# Fitting a minibinder to a strand edge of adenosylhomocysteine nucleosidase

An exposed strand offers backbone hydrogen bonds, but water can make those too. On this face of adenosylhomocysteine nucleosidase from Bacillota, a binder had to meet such a strand while covering greasy side chains and accommodating the charges around them. No experiments were done: structures and outcomes alike were computed.

Target sequence: MNKTVKVGVVIADEQEYVPVRELAKRAGGFAAELYGDELTIIQTEKNGKTIEIYFVLCGIGKVNAAGATAFLIAHGVTHVISSGLSGGISGIARNGVTIGSKYIEHDFDLTPLGLEPAQKPQKNYIYHADEGLADIFKETCPGALTGVMVSGDCFVCEAERKKMLEETFSAMSCDMESAAVASVCFKAGVPFVAVRRISDYASEGAVESYREMNDKAEPNLIEIVMEGIGRI

Starting binder, 76 residues: MAFPIVVGNIILWARSELTENPDGSYSADARLAPEDPDDPAADVPVTVSGVKQRQFTPEGDRDVTSSDAPRVEVRR

Predicted starting complex, target first:
């Protein structure tokens, strides 16, 4: 029987990736490059399953994350996780771990053509987490909150923009990658979840709060991701 | 399958570490996904070049580096 689970983990920022490199050194992983992106491969076993984990440092933003996701899927990953830092919009505190239930590209705008905010001409522009993956991470991190993640190619740091995202999308958090990864996974029929940590409040002072957390390169989010992968 | 082989934009898996050939290329028996991974008959002998990867171990890092263009050749 085939028991191989292949998990792609898409990470945008250099500092978010530091714990991955440290984990690979301890676990006996492999470092390489794939399409010019840093690739880290860790193989492990749990419950009679072989687990191959493909971490990619894709770069910031929707295009970079989507490209890395498509390439991982083409190489046969069976599950995809987006991980990194996010801005908190509503109902979530700094340092909190979040699990995306829905994913929306908040910066897609065809409203001049009569569409709703973020609406694409295609019907599927609100993407959903895989329920099984989301449940695994809720069990792995019981304090994690579940909600709407919005993504766009901008750093949200103004109170008026934050308010608009909350009111328009009921957003819990914002980032620059999750909805792009979700979109590619939806097209491919691959189970997806984003598991992220709140670094700032997406308003005045967000840049300083983000830098303070990001510079620490704390391993706790990657540890949660690894523990959750072990439960698949 | 414990040993990934990353050649250009292709990822293969092998049952053992790469063996360096006299010409600087490497040999392995690699799995050609998406065939049945439990079937050892799906593994084929390959010669690879243009590999640039590092294995982390407690005894130190092990680099596999070939300066040739990336290539995967199935043997026989």
């Amino acid at each position: 029987m085939n028991k191989t689970v292949k998990v792609g983990v898409v990470i945008a920022d250099e500092q978010e990736y530091v714990p991955v490199r440290e984990l690979a050194k301890r676990a006996g992983g492999f470092a390489a490059e794939l399409y010019g992106d840093e690739l880290t491969i860790i193989q492990t076993e749990k419950n009679g399953k072989t687990i191959e984990i493909y971490f990619v440092l894709c770069g910031i933003g929707k295009v970079n994350a989507a490209g890395a996701t498509a390439f991982l899927i083409a190489h046969g990953v069976t599950h995809v996780i987006s991980s990194g830092l996010s801005g908190g919009i509503s109902g979530i505190a700094r340092n909190g771990v979040t699990i995306g239930s829905k994913y929306i590209e908040h910066d897609f705008d065809l409203t001049p053509l009569g569409l709703e905010p973020a609406q694409k001409p295609q019907k599927n522009y609100i993407y959903h987490a895989d329920e099984g993956l989301a449940d695994i991470f809720k069990e792995t991190c019981p304090g994690a909150l579940t909600g709407v993640m919005v993504s766009g190619d901008c750093f949200v740091c103004e109170a008026e923009r934050k308010k608009m995202l909350e009111e328009t999308f009921s957003a819990m958090s914002c980032d620059m990658e999750s909805a792009a990864v979700a979109s590619v996974c939806f097209k491919a029929g691959v189970p997806f979840v984003a598991v992220r940590r709140i670094s700032d409040y997406a308003s005045e002072g967000a840049v300083e709060s983000y830098r303070e957390m990001n510079d620490k390169a704390e391993p706790n989010l990657i540890e949660i991701v690894m523990e959750g992968i072990g439960r698949i | 399958m414990a040993f990934p082989i990353v050649v250009g934009n292709i990822i293969l898996w092998a049952r053992s570490e790469l063996t360096e050939n006299p010409d600087g290329s490497y040999s392995a028996d690699a799995r050609l996904a998406p065939e049945d991974p439990d079937d050892p008959a799906a593994d084929v002998p390959v010669t690879v070049s243009g590999v640039k990867q590092r294995q982390f171990t407690p005894e130190g890092d092990r680099d596999v580096t070939s300066s040739d263009a990336p290539r995967v050749e199935v043997r026989r």

Every swap was in the binder, and each mutant was compared with the parent, the best design up to that point.

## 1. N9Q

Binder N9, in a loop, hydrogen-bonded to target Y35 and H75 and packed against target Y35 and F71. With glutamine there, the modelled interaction got weaker. The hydrogen bonds survived but the F71 contact did not, suggesting that the longer amide fitted less snugly.

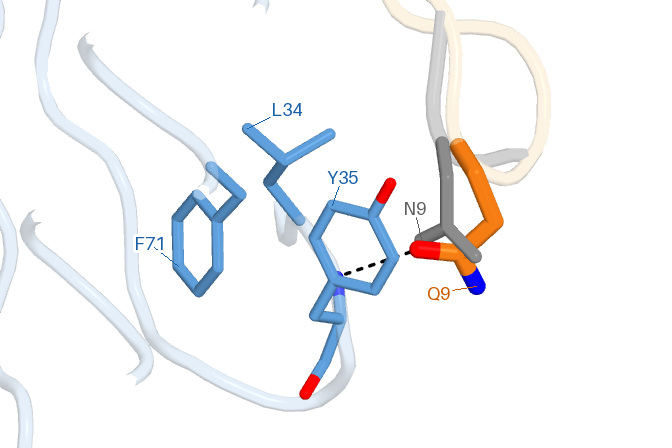
N9Q near target L34, Y35 and F71, with the old side chain gray, the new one orange and target residues blue. Dashes in these pictures mark polar contacts in a single prediction; a bond that most other predictions lack is treated as absent in the text.

## 2. A2H/V6E/Q53M

Binder V6 rested on target A32, while binder A2 and Q53 only grazed the site. Predicted affinity fell sharply, and the mutant could not be placed reliably. A charge in valine's nonpolar spot may have been costly, though the other swaps could share the blame.

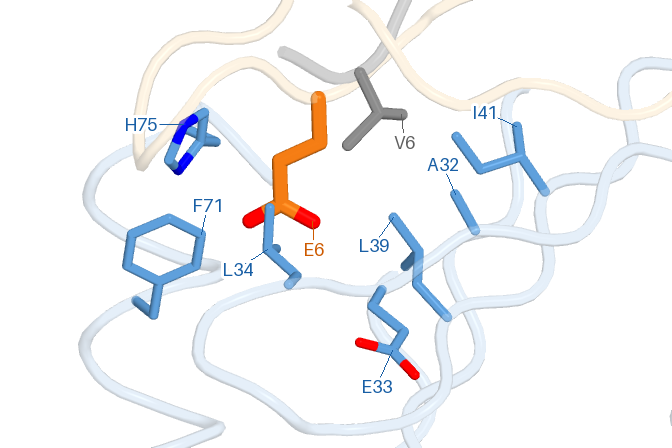
V6E overlaid on the parent's pose, near target A32, L34, L39 and I41.

## 3. K52E/R54E

Binder R54 paired backbone to backbone with target A31, and binder K52 brushed target A32. This was a much poorer predicted binder, with no dependable pose. Reversing both charges may have made the strand repel nearby target E33.

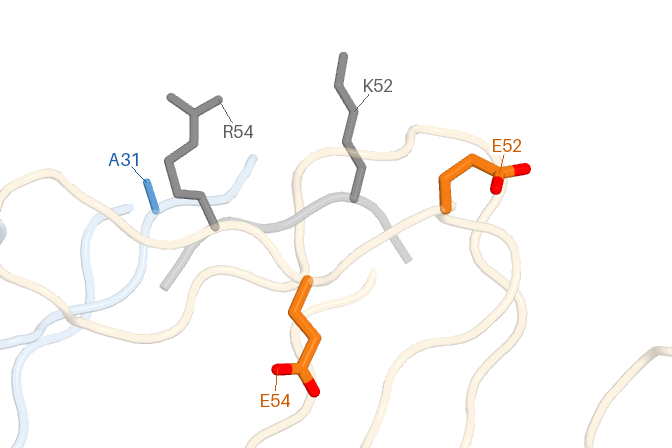
K52E/R54E overlaid on the parent's pose, beside target A31.

## 4. F3M/N9R/Q55L

Binder F3 and Q55 both leaned on target F30, and binder N9 held target Y35 and H75. The swaps were expected to reduce affinity, and the pose became uncertain. Losing an aromatic ring or crowding position 9 could each have contributed.

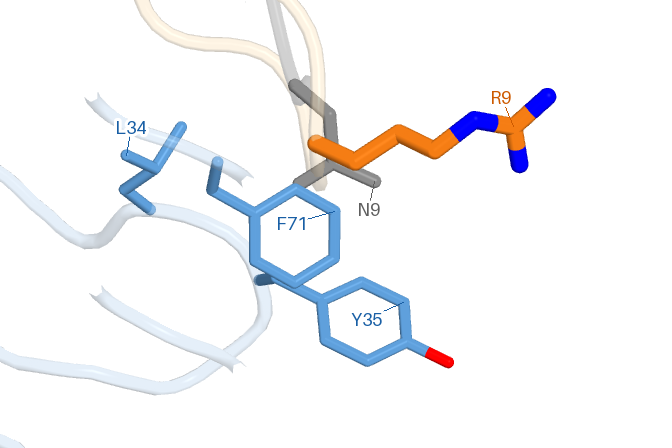
N9R beside target L34, Y35 and F71.

## 5. Q53D

Binder Q53 made only glancing contact with target F30, A31 and A32. Aspartate alone made the modelled interaction far weaker, leaving no trustworthy pose. Such light contacts hardly explain this, but aspartate is a poor strand former and may have unsettled the pairing next door.

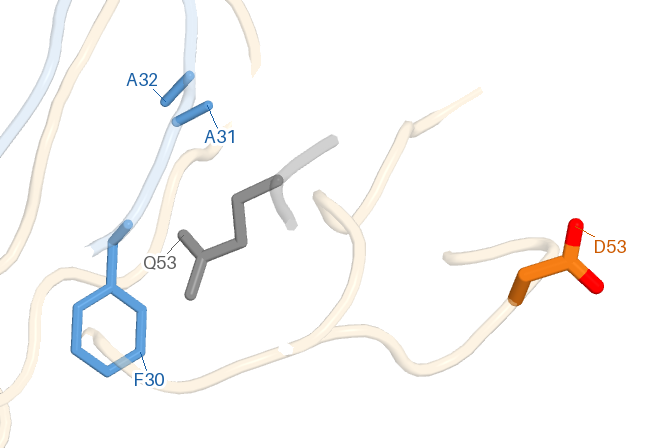
Q53D overlaid on the parent's pose, near target F30, A31 and A32.

## 6. N9M

This swap removed the amide that binder N9 offered to the backbone of target Y35. Predicted affinity fell. Methionine packed on target Y35 and F71 but lost the hydrogen bonds, and new contacts elsewhere, including a salt bridge from binder K52 to target E33, apparently did not compensate.

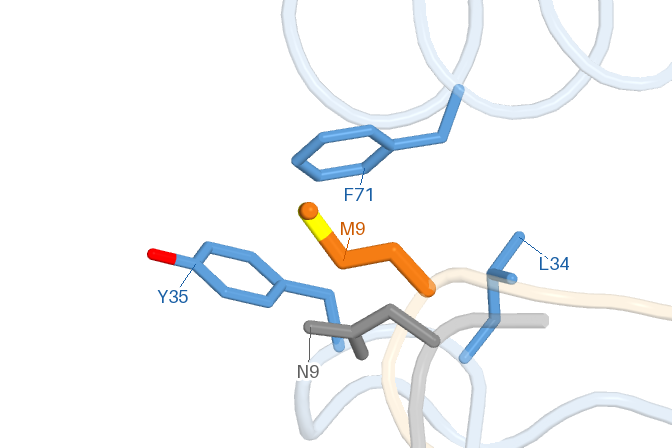
N9M beside target L34, Y35 and F71.

## 7. M1I/R31K/Q55R

Binder M1 hydrogen-bonded through its backbone to target Q43. Binder R31 formed a salt bridge with target E52, close to the like charge of target K6, and binder Q55 touched target F30. Predicted affinity held about level, so the parent stayed. Binder R55 still packed on F30, while binder I1 and K31 lost their bonds. The salt bridge may have been worth little beside that repulsion.

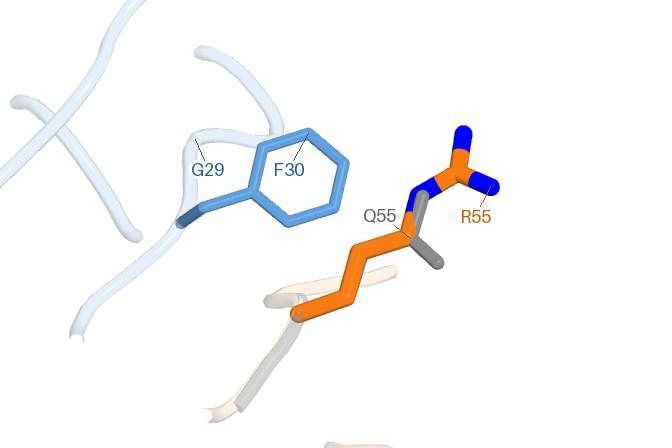
Q55R beside target G29 and F30.

## 8. M1T

Here only binder M1, with its backbone bond to target Q43, was replaced. The modelled interaction was essentially unchanged, and the swap was not kept. Threonine merely skimmed Q43, suggesting that this terminal bond mattered little.

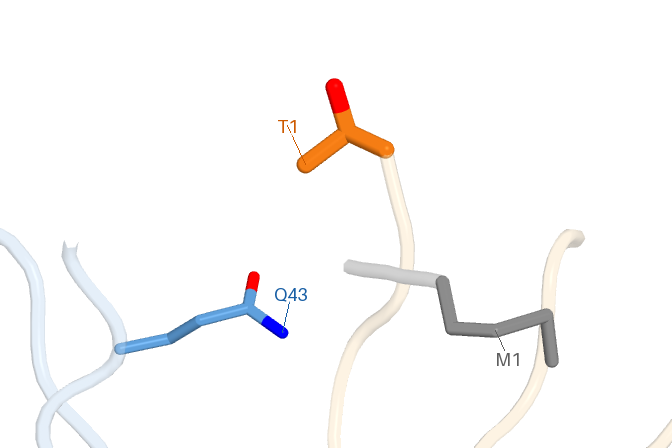
M1T near target Q43, with the old binder overlaid on the new pose.

## 9. F3M/N9F/R54K

Binder F3, N9 and R54 touched target F30, Y35 and A31, respectively. The mutant was expected to reduce affinity greatly and had no convincing pose. Phenylalanine could not supply asparagine's side-chain hydrogen bond, one plausible cause among these swaps.

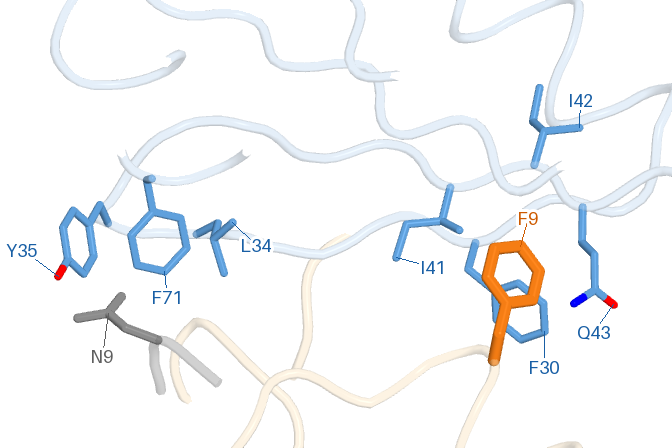
N9F overlaid on the parent's pose, with target residues including L34, Y35 and F71.

## 10. N9Y/A33V/K52A

Binder N9 sat against target Y35 and F71, binder K52 barely reached target A32, and binder A33 had no lasting contact. Predicted affinity dropped steeply, and no clear pose emerged. Tyrosine may have been too bulky, although it was not tested alone.

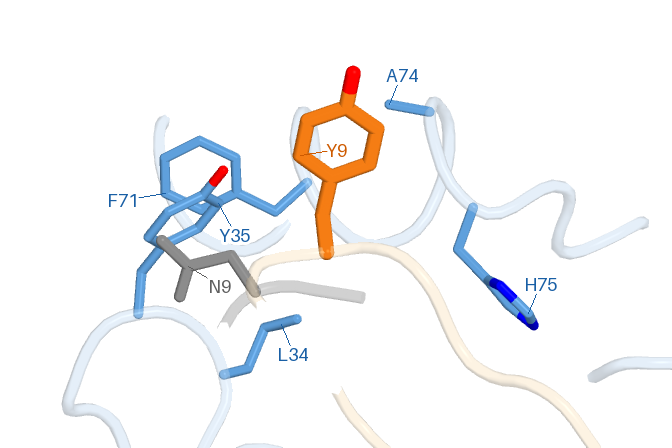
N9Y among target L34, Y35, F71, A74 and H75.

## 11. F3H/F56K

Binder F3 covered target F30, while binder F56 packed on target A24, K25 and A31 and paired with the backbone of target G29. The modelled interaction got much weaker, with no reliable placement. Both swaps made greasy contacts more polar, and the new lysine may have repelled K25.

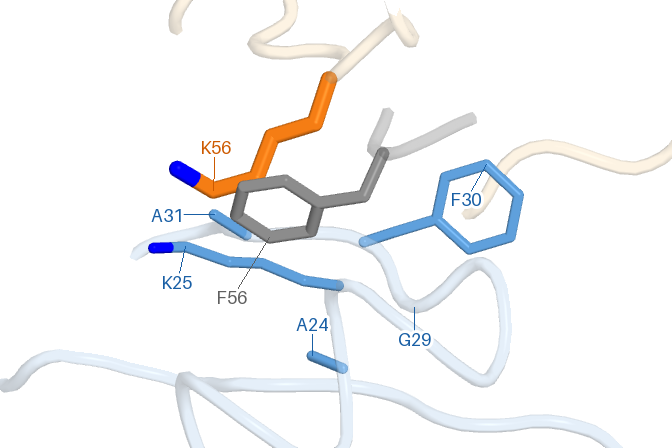
F56K near target A24, K25, G29, F30 and A31.

## 12. R54D/F56V

Binder R54 and F56 made the backbone bonds to target A31 and G29. The result was a far poorer predicted binder whose pose was unresolved. Aspartate may have destabilized the strand, and valine may have been too short to reach the target helix.

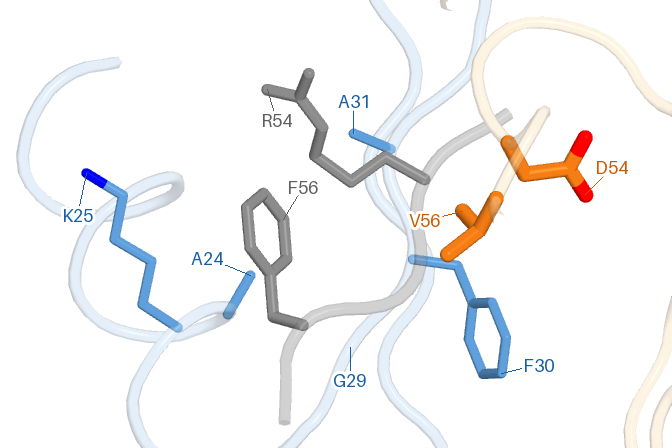
R54D/F56V overlaid on the parent's pose, near target A24, K25, G29 and A31.

## 13. A2L/R54Y

Binder A2 lightly touched target F30 and Q43, and binder R54 paired with target A31. Predicted affinity fell a long way, and the pose was unreliable. Tyrosine can make the same backbone bonds, so the contacts left this unexplained.

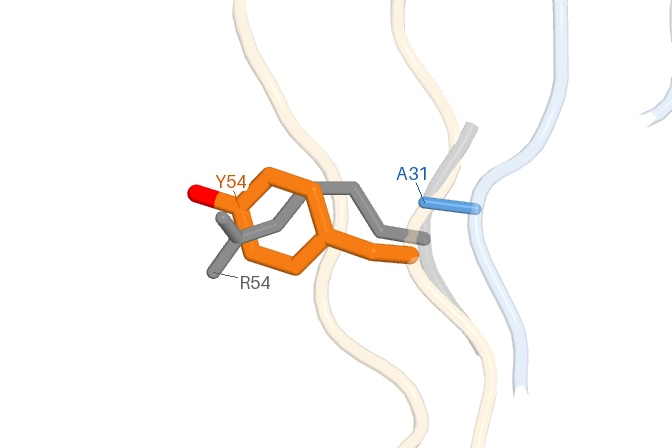
R54Y beside target A31.

## 14. I10T/F56L

Binder I10 grazed target H75, and binder F56 lay against target A24, K25 and A31. The modelled interaction got stronger, and this mutant became the parent. Binder T10 still only grazed H75, while binder L56 kept the old contacts and added packing on target G29. Elsewhere, binder A33 and E35 gained backbone bonds to target K6, and binder P34 met H75. Leucine may have seated better, but neither swap was isolated.

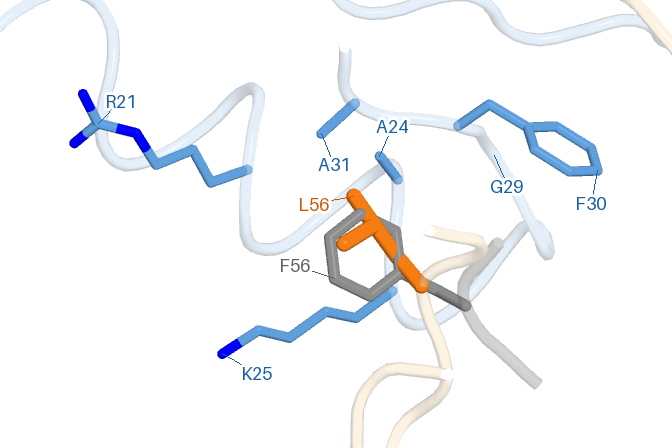
F56L near target R21, A24, K25, G29 and A31.

## 15. E35A

Binder E35, in a loop, hydrogen-bonded through its backbone to target K6. Alanine gave a poorer predicted binder. It made no steady contact, perhaps because glutamate had helped hold the loop near the lysine.

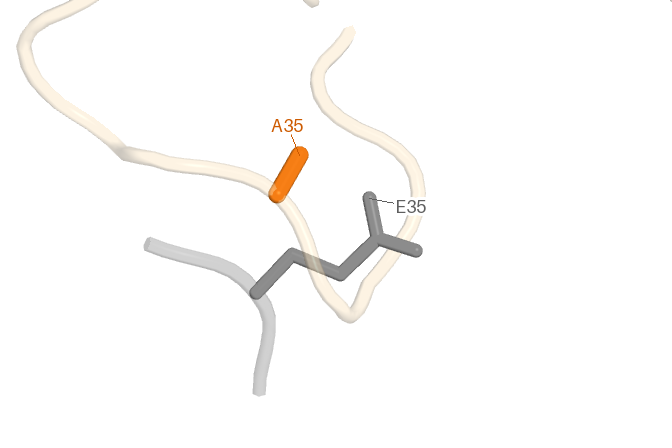
E35A with the old binder overlaid on the new pose, and no target residue close enough to draw.

## 16. E35A/D43W/A69D

The swap at binder E35, which touched target K6, returned alongside swaps at binder D43 and A69, loop residues with no steady target contact. Together they were expected to enhance affinity, and all three entered the parent. Binder A35 now kept the backbone bond to K6, so glutamate was not essential for it. The other two still made no steady contact, leaving their apparent rescue of E35A unexplained.

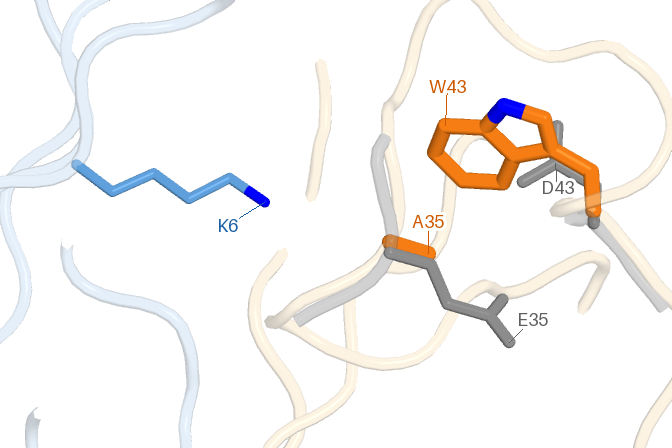
E35A/D43W with target K6.

## 17. N9H/R31G/R54Q

Binder N9 bonded to target Y35 and H75, binder R31 to target E52, and binder R54 to target A31. Predicted affinity fell heavily. Glutamine preserved the strand pairing, but histidine kept only the Y35 packing, and glycine lost the salt bridge. Binder A33 and P34 also let go of the target, possibly because glycine loosened their loop.

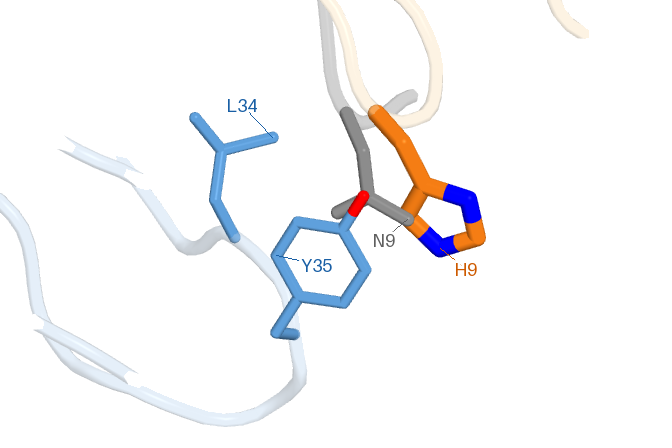
N9H beside target L34 and Y35.

## 18. P34D

Binder P34 packed on target H75 and G76 and made a backbone bond to target K6. Predicted affinity rose with aspartate, and the swap was kept. Binder D34 still packed on H75 and now formed a backbone-to-backbone hydrogen bond with it. Proline lacks a backbone NH, so restoring that donor probably helped.

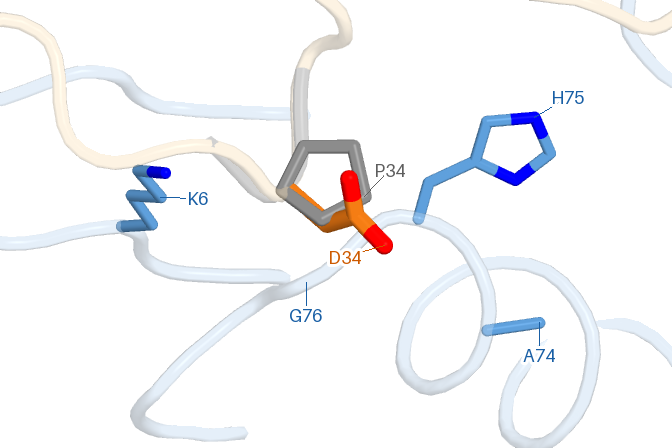
P34D near target K6, A74, H75 and G76.

## What this target wants

The best design carried I10T/P34D/E35A/D43W/F56L/A69D. It was a far better predicted binder than the start, with a confidently modelled interface.

Final binder: MAFPIVVGNTILWARSELTENPDGSYSADARLADADPDDPAAWVPVTVSGVKQRQLTPEGDRDVTSSDDPRVEVRR

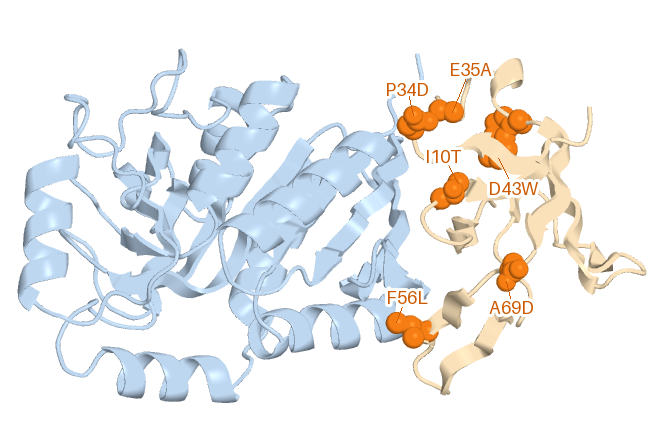
The final complex, with the target pale blue, the binder pale orange and changed side chains as orange spheres.

The predictions favor backbone pairing from binder positions 54 and 56 to target A31 and G29, with a sizeable nonpolar side chain such as leucine at 56. Binder F3, P4, V6, I11 and W13 supplied a largely greasy surface against target F30, A32, L34, I41 and Y54, although P4, I11 and W13 were never varied.

Around that core, the predictions favor a short amide at binder position 9, where asparagine beat both glutamine and methionine. They also favor aspartate over proline at binder 34, in a loop whose backbone reached target H75 and K6. Binder position 1 was tolerant.

They argue against aspartate at binder 53 and, less firmly, against charges at 6 or 56. Binder R54 is safest left in place: every mutant replacing it was a much poorer predicted binder, though each carried other swaps too.